The binder covered a largely helical surface on a class I SAM-dependent methyltransferase from Nocardia. Helices near the start of the target chain formed most of this surface, and a helix from much later in the sequence bordered it. Together they presented a broad spread of nonpolar side chains, interspersed with arginines. Against them lay a 63-residue minibinder with four β-strands.

Target sequence: MVDVRQVWQNPMFGAVGARIYDAVLDRPSIARPVGRALWGCDTDRMYAAMDVVNRISEGASILDLPVGGGVTLRRLDPYQKVRYVAADISDHQLGAARRVAERNGLSEIEYVRADVVELPFADAEFDLVVTFAGLHCMPEPGAAIVSLARVLRPGGSMVGSCVVSGVAARYDRQIQALGEVGVFGPPCTADELLGWLDAAGLSRGDFYCNGSVAQFVAMKR

Starting binder sequence: HDQDLELFLEGYYDEDGERYRTTVKLYAYYDDDGQLVAKPVIRYYNSDGSVINEWIIYMRESD

In silico complex, binder last:
Amino acid sequence: MVDVRQVWQNPMFGAVGARIYDAVLDRPSIARPVGRALWGCDTDRMYAAMDVVNRISEGASILDLPVGGGVTLRRLDPYQKVRYVAADISDHQLGAARRVAERNGLSEIEYVRADVVELPFADAEFDLVVTFAGLHCMPEPGAAIVSLARVLRPGGSMVGSCVVSGVAARYDRQIQALGEVGVFGPPCTADELLGWLDAAGLSRGDFYCNGSVAQFVAMKR
Amino acid sequence: HDQDLELFLEGYYDEDGERYRTTVKLYAYYDDDGQLVAKPVIRYYNSDGSVINEWIIYMRESD
Repeated sequence: MVDVRQVWQNPMFGAVGARIYDAVLDRPSIARPVGRALWGCDTDRMYAAMDVVNRISEGASILDLPVGGGVTLRRLDPYQKVRYVAADISDHQLGAARRVAERNGLSEIEYVRADVVELPFADAEFDLVVTFAGLHCMPEPGAAIVSLARVLRPGGSMVGSCVVSGVAARYDRQIQALGEVGVFGPPCTADELLGWLDAAGLSRGDFYCNGSVAQFVAMKR
Repeated sequence: HDQDLELFLEGYYDEDGERYRTTVKLYAYYDDDGQLVAKPVIRYYNSDGSVINEWIIYMRESD
């Protein structure tokens, strides 16, 4: 059985994955039909949710995990005065995120190589945790949510997305195919994801399925 | 060979009574110089099976 951590740390997938994300996500004419065809997802709604990073108070602290190729990071307003921590288990992804930050005039981003279940951050360190399109690639997404909730301060928010099973058979085939090659971890349903958020002590804000992409806001307290 | 990454995904969406199919094919490998190379190919198809559009993205590790 392929360990999904090993797939994302594989130099082939890390380096190639980062460039594919950049090439696709920077080109809406590619991203929109891919999202609709494979996931039933309106990708513009997913990207709009990432704009939460620009609606937080000056001086606030943001954790972006996994930062991946910088899909969320590139949406940060360069005049936004926040502490932004870009974390990923893959050095290849962190390299891609750094290049995206440089290209968009974003200085003073903190880059941290970290396993989500062993975060090198204090309890209640962040005002906002963003976790877009990452949970479905993790071996233990429930444990990841608990770990991310620990570093979120009381009154803070977790905002993210996850590909979920059980929405339609044709989208579930994509999840199965990606799981067989080790890109995706164990699949979860929207109800299981909601259960994990609740078990982590997070109260539910917005939650809806954008095709097979569950988008959510959850608050600590 | 054994370290090559091959992935094929296929889906569709319906719009205005027509079905538009999309495929993603990824092949990645190490070339003769040991450099990682990837070639994602994304295709959109008409209902009659002809290709509407195609993106071929050629990537090297050093790029």

Every structure and every change in binding described here was computed from modelled interfaces, and none was measured. Each mutant was made from the running best, initially the starting binder, and ranked against it.

## Mutant 1: Leu36Lys

Leu36Lys greatly reduced predicted binding. In the starting binder, Leu36 on the third strand rested against target Met12 and Val16, both nonpolar. With lysine there, the binder could no longer be placed reliably on the target. A charged amino group is costly to remove from water, and this patch probably offered nothing to repay that cost. Leucine was kept.

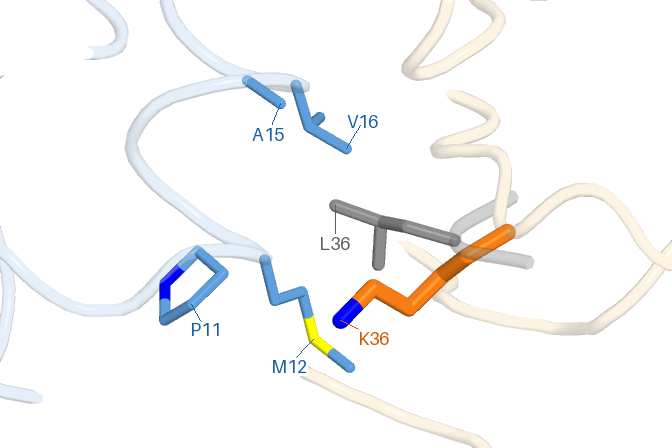
Leu36Lys laid onto the earlier design's pose, with the old side chain in gray, the new one in orange, and target residues, including Met12 and Val16, in blue. Throughout, dashed lines are the polar contacts of just the one model drawn; the text follows the consensus of the predictions, so the two can differ.

## Mutant 2: Asp4Phe/Leu9Arg

The pair Asp4Phe/Leu9Arg was computed to be strongly unfavorable. On the binder's first strand, Asp4 had only grazed target Met12, whereas Leu9 had nestled against target Leu38 and Leu178. The mutant gave no dependable bound structure and was discarded. Placing a charge against those leucines seems the likelier cause, although neither mutation was tested alone.

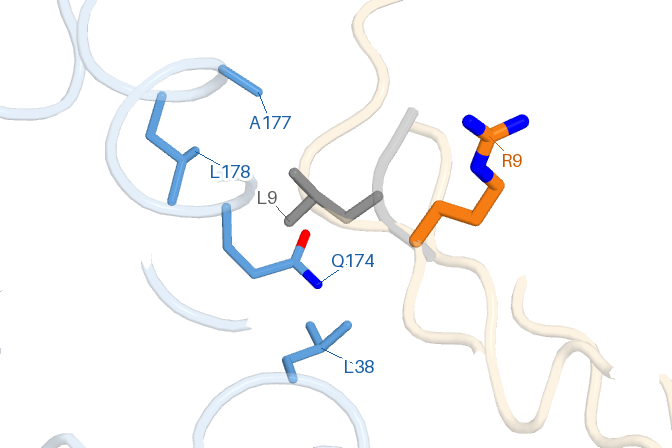
Leu9Arg superimposed on the earlier pose, near target Leu38, Gln174, Ala177 and Leu178.

## Mutant 3: Tyr12Gln

Predicted affinity decreased sharply with Tyr12Gln. Binder Tyr12, on the first strand, had leaned on target Arg170 and shared a backbone-to-backbone hydrogen bond with target Ala37. The mutant's position on the target was uncertain. Glutamine has the same backbone groups, so the loss probably arose from removing the ring, which offers arginine a broad, flat surface. The starting binder remained the running best.

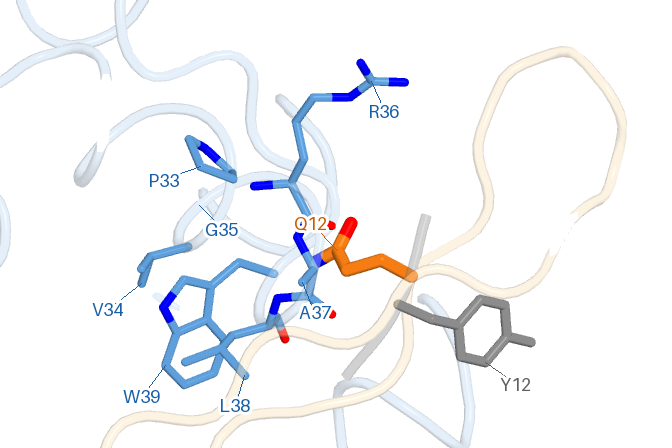
Tyr12Gln overlaid on the earlier pose, beside the target segment from Pro33 to Trp39.

## Mutant 4: Leu9Phe/Glu15Asn

With Leu9Phe/Glu15Asn, predicted binding was much reduced. Both binder positions lay on the first strand, where Leu9 had met target Leu38 and Leu178, and Glu15 had formed a salt bridge with target Arg36. No trustworthy complex emerged, and the pair was dropped. Phenylalanine is nonpolar but may have been too bulky and rigid for the space, while neutral asparagine cannot form a salt bridge. Either or both could have mattered.

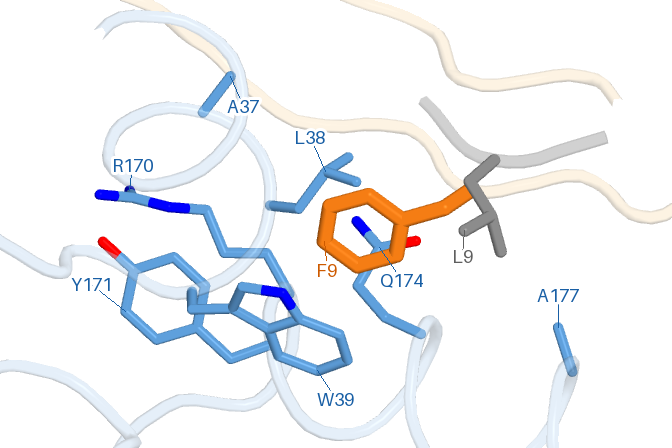
Leu9Phe placed on the earlier pose, among target residues including Leu38, Gln174 and Ala177.

## Mutant 5: Glu6Leu

Glu6Leu greatly improved predicted binding. Binder Glu6, on the first strand, had made no lasting contact, but leucine settled against target Val4. Nearby, binder Asp4 gained a contact with target Met1 and a hydrogen bond to the backbone of target Val2, while binder Leu5, Tyr13 and Tyr30 lost contact with target Phe13, Pro33 and Met12, respectively. Exchanging a carboxylate for a hydrocarbon probably suited the target's nonpolar N-terminal segment. This mutant became the running best.

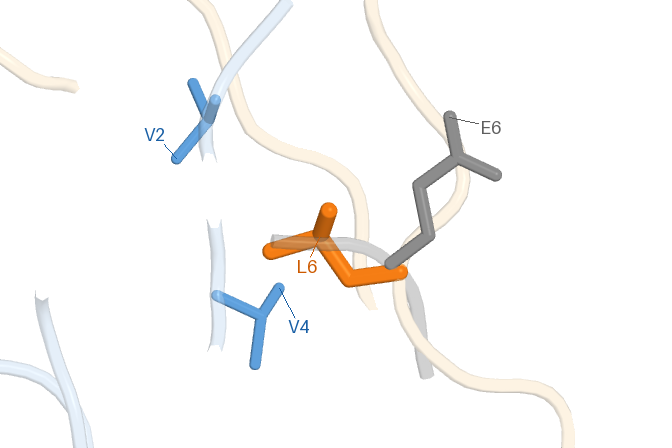
Glu6Leu beside target Val2 and Val4.

## Mutant 6: Leu26Tyr

A large decrease in predicted affinity followed Leu26Tyr. In the running best, Leu26 on the second strand touched target Trp8 and Ile20. The mutant had no convincing placement and was set aside. Tyrosine adds both bulk and a hydroxyl group, so it may have crowded this nonpolar site or buried a polar group without a partner.

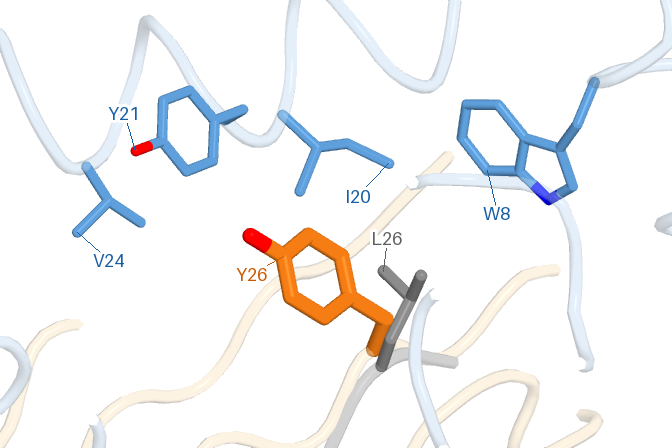
Leu26Tyr mapped onto the earlier pose, with target Trp8, Ile20, Tyr21 and Val24.

## Mutant 7: Asp4Lys/Tyr44Val

Predicted affinity increased with Asp4Lys/Tyr44Val. Binder Asp4 had touched target Met1 and hydrogen-bonded to the backbone of target Val2; lysine instead lay against target Val2 and Val4, perhaps using the hydrocarbon part of its side chain. On the binder's third strand, the smaller Val44 preserved tyrosine's contact with target Pro33, which binder Tyr13 also reached again. The gain could not be assigned to either mutation, and both entered the running best.

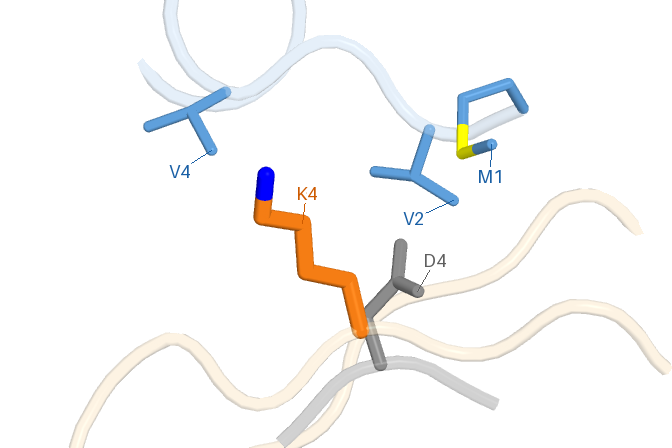
Asp4Lys next to target Met1, Val2 and Val4.

## Mutant 8: Thr22Val/Trp55Phe

Thr22Val/Trp55Phe was computed to be favorable. On the binder's second strand, Val22 kept threonine's contacts with target Val34 and Ala37 and added target Pro33. Valine resembles threonine with a methyl in place of the hydroxyl, a plausible advantage against nonpolar neighbors.

On the binder's fourth strand, Trp55 had covered target Ser29 and Ile30, whereas Phe55 met target Ala23, Arg27 and Ile30. Binder Asn53 also reached target Ile30, and binder Leu26 parted from target Ile20. Both mutations were carried forward, with their separate contributions unknown.

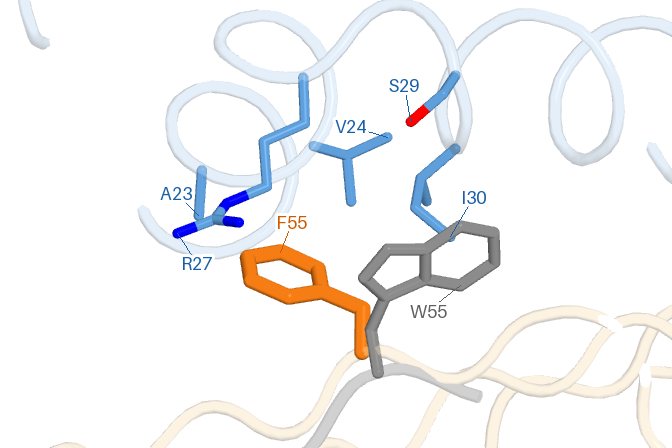
Trp55Phe among target Ala23, Val24, Arg27, Ser29 and Ile30.

## Mutant 9: Glu15Ile/Leu26Met

Predicted binding was reduced by Glu15Ile/Leu26Met. Binder Ile15 made no stable contact in place of the salt bridge to target Arg36, and binder Asp14 lost its backbone hydrogen bond to that arginine. Binder Met26 reached target Phe13 and Val16 as well as Trp8, which leucine had already touched, while binder Leu7 left target Ala177. Methionine's wider reach did not make the pair favorable, and the running best stood.

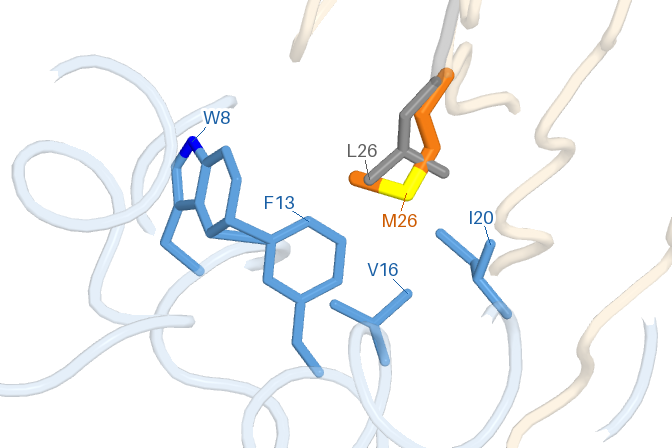
Leu26Met with target Trp8, Phe13, Val16 and Ile20.

## Mutant 10: Glu15Asn/Arg60Pro

Glu15Asn/Arg60Pro decreased predicted affinity. Binder Asn15 only brushed target Arg36, the former salt-bridge partner. In the binder's terminal loop, Pro60 rested on target Met12, which arginine had scarcely reached. Contacts shifted elsewhere too: binder Ala28 and Ile57 gained some, while binder Leu6, Leu26 and Ile42 lost some. The missing charge pair may have been responsible, but so may proline's restriction of the backbone. Neither mutation was kept.

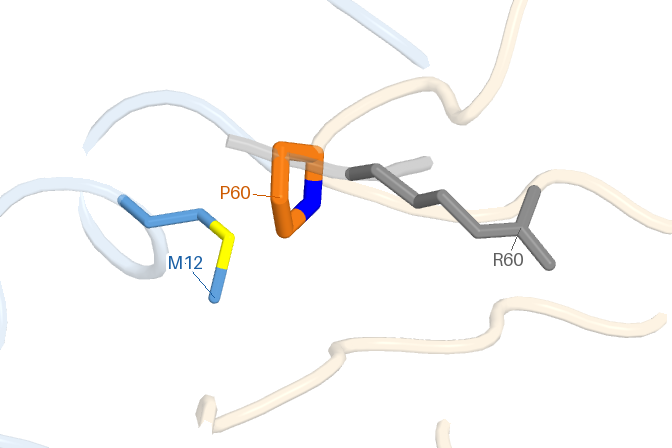
Arg60Pro beside target Met12.

## Mutant 11: Glu10His/Ala38Glu

The combination Glu10His/Ala38Glu was computed to be highly unfavorable. Binder Glu10, on the first strand, had made a backbone hydrogen bond to target Gln174, which histidine could in principle retain. Binder Ala38, on the third strand, had fitted against target Met12 and Phe13. The mutant yielded no reliable arrangement and was rejected. A larger, charged side chain in alanine's nonpolar niche is the more plausible explanation, though it was not isolated.

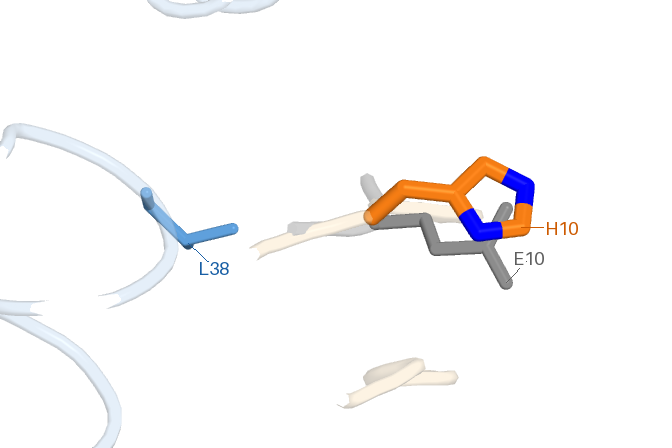
Glu10His laid over the earlier pose, near target Leu38.

## Mutant 12: Asn53Asp

Asn53Asp left predicted binding essentially unchanged. On the binder's fourth strand, aspartate kept the contact with target Ile30 and added a salt bridge to target Arg27 and a hydrogen bond to target Ser29. Polar groups give up interactions with water in order to pair, which may explain why these bonds brought no net gain. The running best retained asparagine.

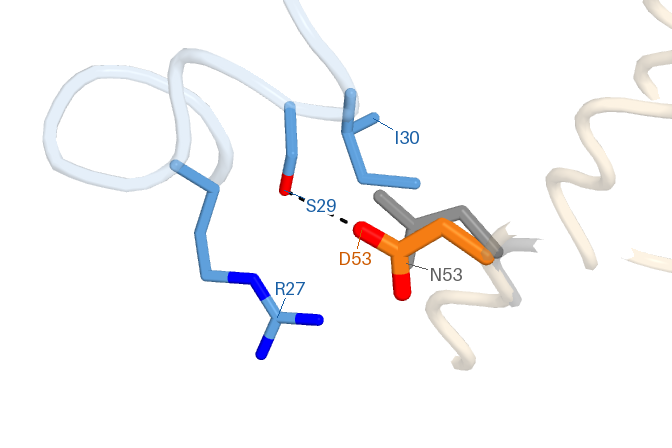
Asn53Asp with target Arg27, Ser29 and Ile30.

## Mutant 13: Met59Leu/Asp63Asn

Predicted affinity held about level with Met59Leu/Asp63Asn. On the binder's fourth strand, Leu59 kept methionine's contact with target Arg19 but not with target Val16. The binder's last residue exchanged a backbone hydrogen bond to target His92 for hydrogen bonds to target Arg19. This end of the chain seemed able to accommodate conservative changes, and neither was adopted.

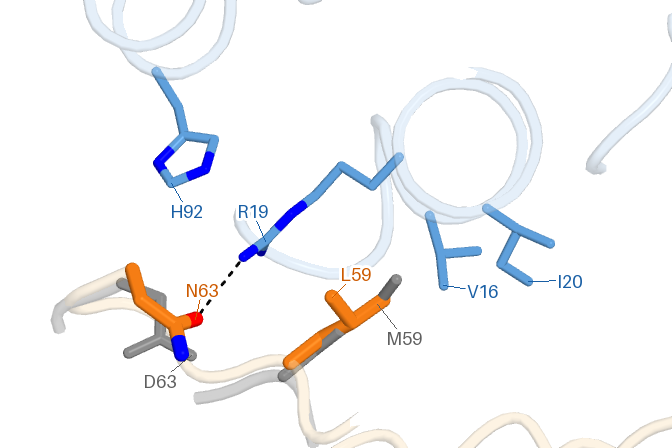
Met59Leu/Asp63Asn with target Val16, Arg19, Ile20 and His92.

## Mutant 14: Glu10Asp/Val22Leu

Glu10Asp/Val22Leu was computed to be roughly neutral. Binder Asp10 preserved the backbone hydrogen bond to target Gln174, and binder Leu22 added target Leu38 to valine's contacts. Among other shifts, binder Tyr12 gained a hydrogen bond to target Arg170, while binder Glu15 lost its salt bridge to target Arg36. Gains and losses may have cancelled, and the bridge was evidently not indispensable. The running best stayed as it was.

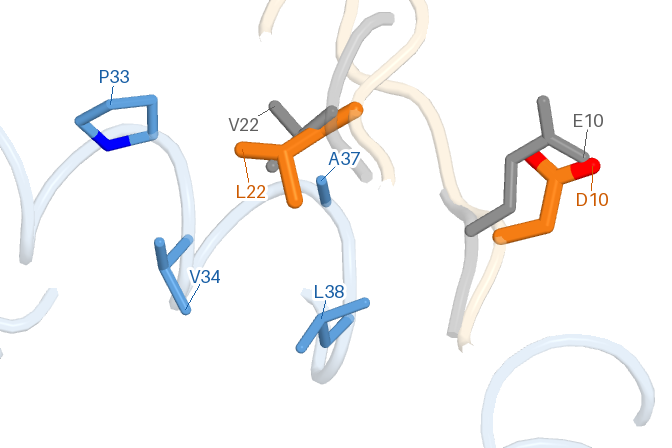
Glu10Asp/Val22Leu with target Pro33, Val34, Ala37 and Leu38.

## Mutant 15: Gly11Leu/Phe55Tyr

With Gly11Leu/Phe55Tyr, predicted affinity decreased steeply. Binder Tyr55 had the same partners as phenylalanine. On the first strand, binder Leu11 pressed against target Ala37, Leu38 and Gln174, which glycine had only skimmed. However, binder Leu9 lost target Leu38 and Leu178, and binder Leu7 lost target Ala177. This suggests that the added side chain propped the strand away from the target, although a cost from tyrosine's hydroxyl cannot be excluded. The pair was discarded.

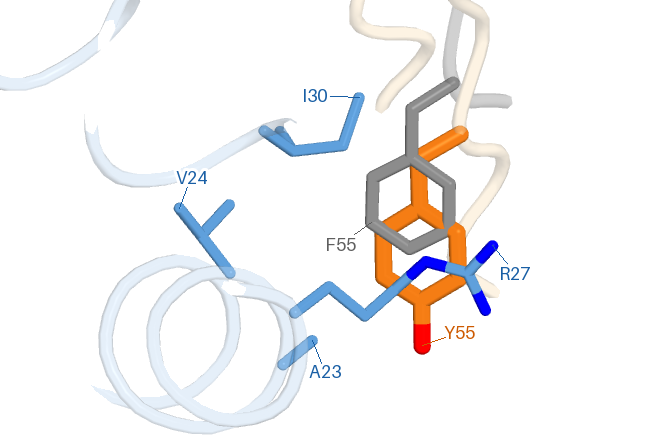
Phe55Tyr beside target Ala23, Val24, Arg27 and Ile30.

## Mutant 16: Phe55Leu

Predicted binding was about the same after Phe55Leu. Binder Leu55 maintained the contacts with target Ala23, Arg27 and Ile30 and also met target Val24, while binder Ile42 shifted from target Ile30 to Val24. An aromatic ring therefore appeared unnecessary here, since a branched hydrocarbon served about as well. Phenylalanine stayed in the running best.

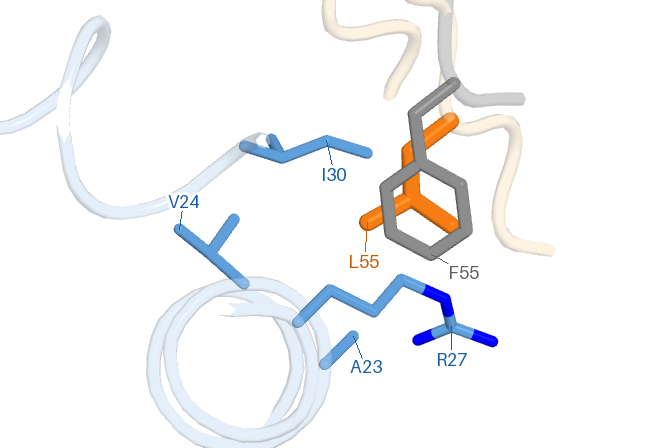
Phe55Leu among target Ala23, Val24, Arg27 and Ile30.

## Mutant 17: Leu7Val/Asp14Leu

Leu7Val/Asp14Leu made little difference to predicted affinity. On the binder's first strand, Val7 remained against target Val181 and traded target Ala177 for Trp8. Binder Leu14 retained the backbone hydrogen bond to target Arg36. A bond made through the backbone can survive a very different side chain, which probably explains the tolerance. Neither mutation was carried forward.

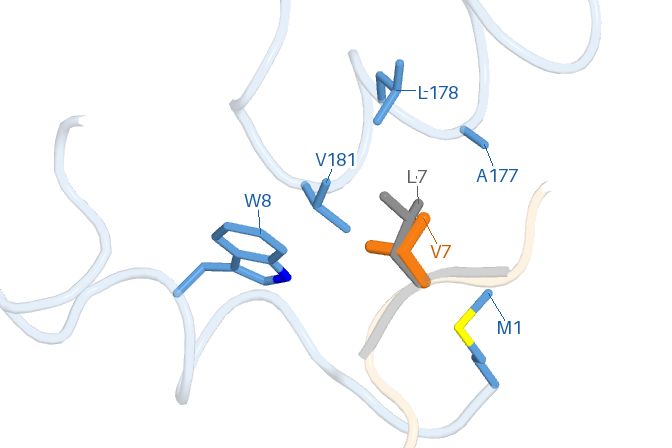
Leu7Val with target residues including Trp8, Ala177 and Val181.

## Mutant 18: Tyr12Val/Leu26Lys

Tyr12Val/Leu26Lys reduced predicted binding. Binder Val12 lost tyrosine's packing and backbone hydrogen bond with target Arg170, making only glancing contact with target Arg36 and Ala37. Binder Lys26 hardly reached target Trp8, where leucine had rested, and binder Ile57 separated from target Ala23. Both mutations removed packing, so both may have contributed. The running best was retained.

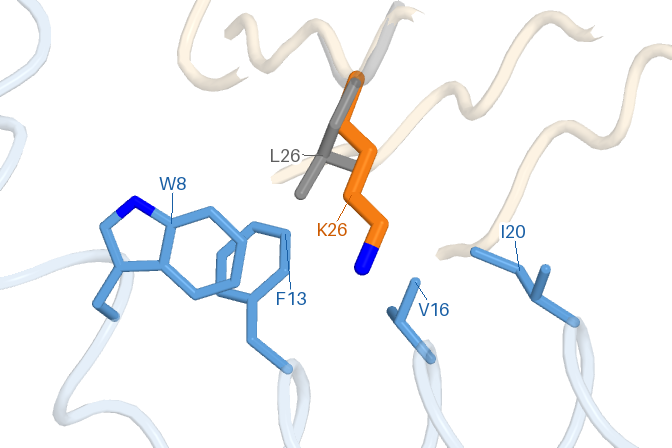
Leu26Lys near target Trp8, Phe13, Val16 and Ile20.

## The overall best and the target's preferences

The overall best was mutant 8, which carried Asp4Lys/Glu6Leu/Thr22Val/Tyr44Val/Trp55Phe relative to the start. Its predicted binding was greatly improved, and its interface was modelled with confidence.

Final binder sequence: HDQKLLLFLEGYYDEDGERYRVTVKLYAYYDDDGQLVAKPVIRVYNSDGSVINEFIIYMRESD

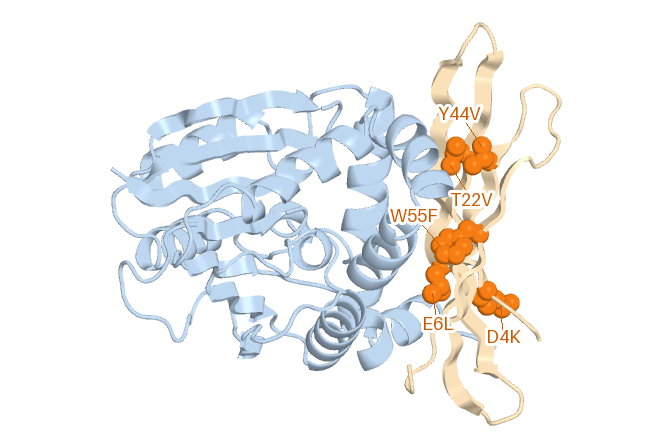
The whole final complex, with the target in pale blue, the binder in pale orange, and side chains that differ from the start as orange spheres.

The predictions favored a binder with a nonpolar face fitted closely to the target's helices. The clearest single gain came from binder Leu6, which in the final complex met target Val4, Val7, Trp8 and Phe13. Single mutations also supported keeping leucine at binder positions 26 and 36, and tyrosine at binder position 12 against target Arg170.

Paired mutations gave less direct support for leucine at binder position 9, glycine at 11, alanine at 38, and glutamate at 15 opposite target Arg36. Binder Lys4 with Val44, and Val22 with Phe55, were favored as pairs, and leucine did about as well at position 55. Binder positions 7, 14, 53, 59 and 63 tolerated the substitutions tried.

The predictions disfavored mutants that put charge into the nonpolar contacts at binder positions 9, 26, 36 and 38, large rings at 9 or 26, or bulk at 11. Additional contacts alone did not ensure a better rank. Overall, they favored nonpolar side chains sized to fit the target without displacing their neighbors.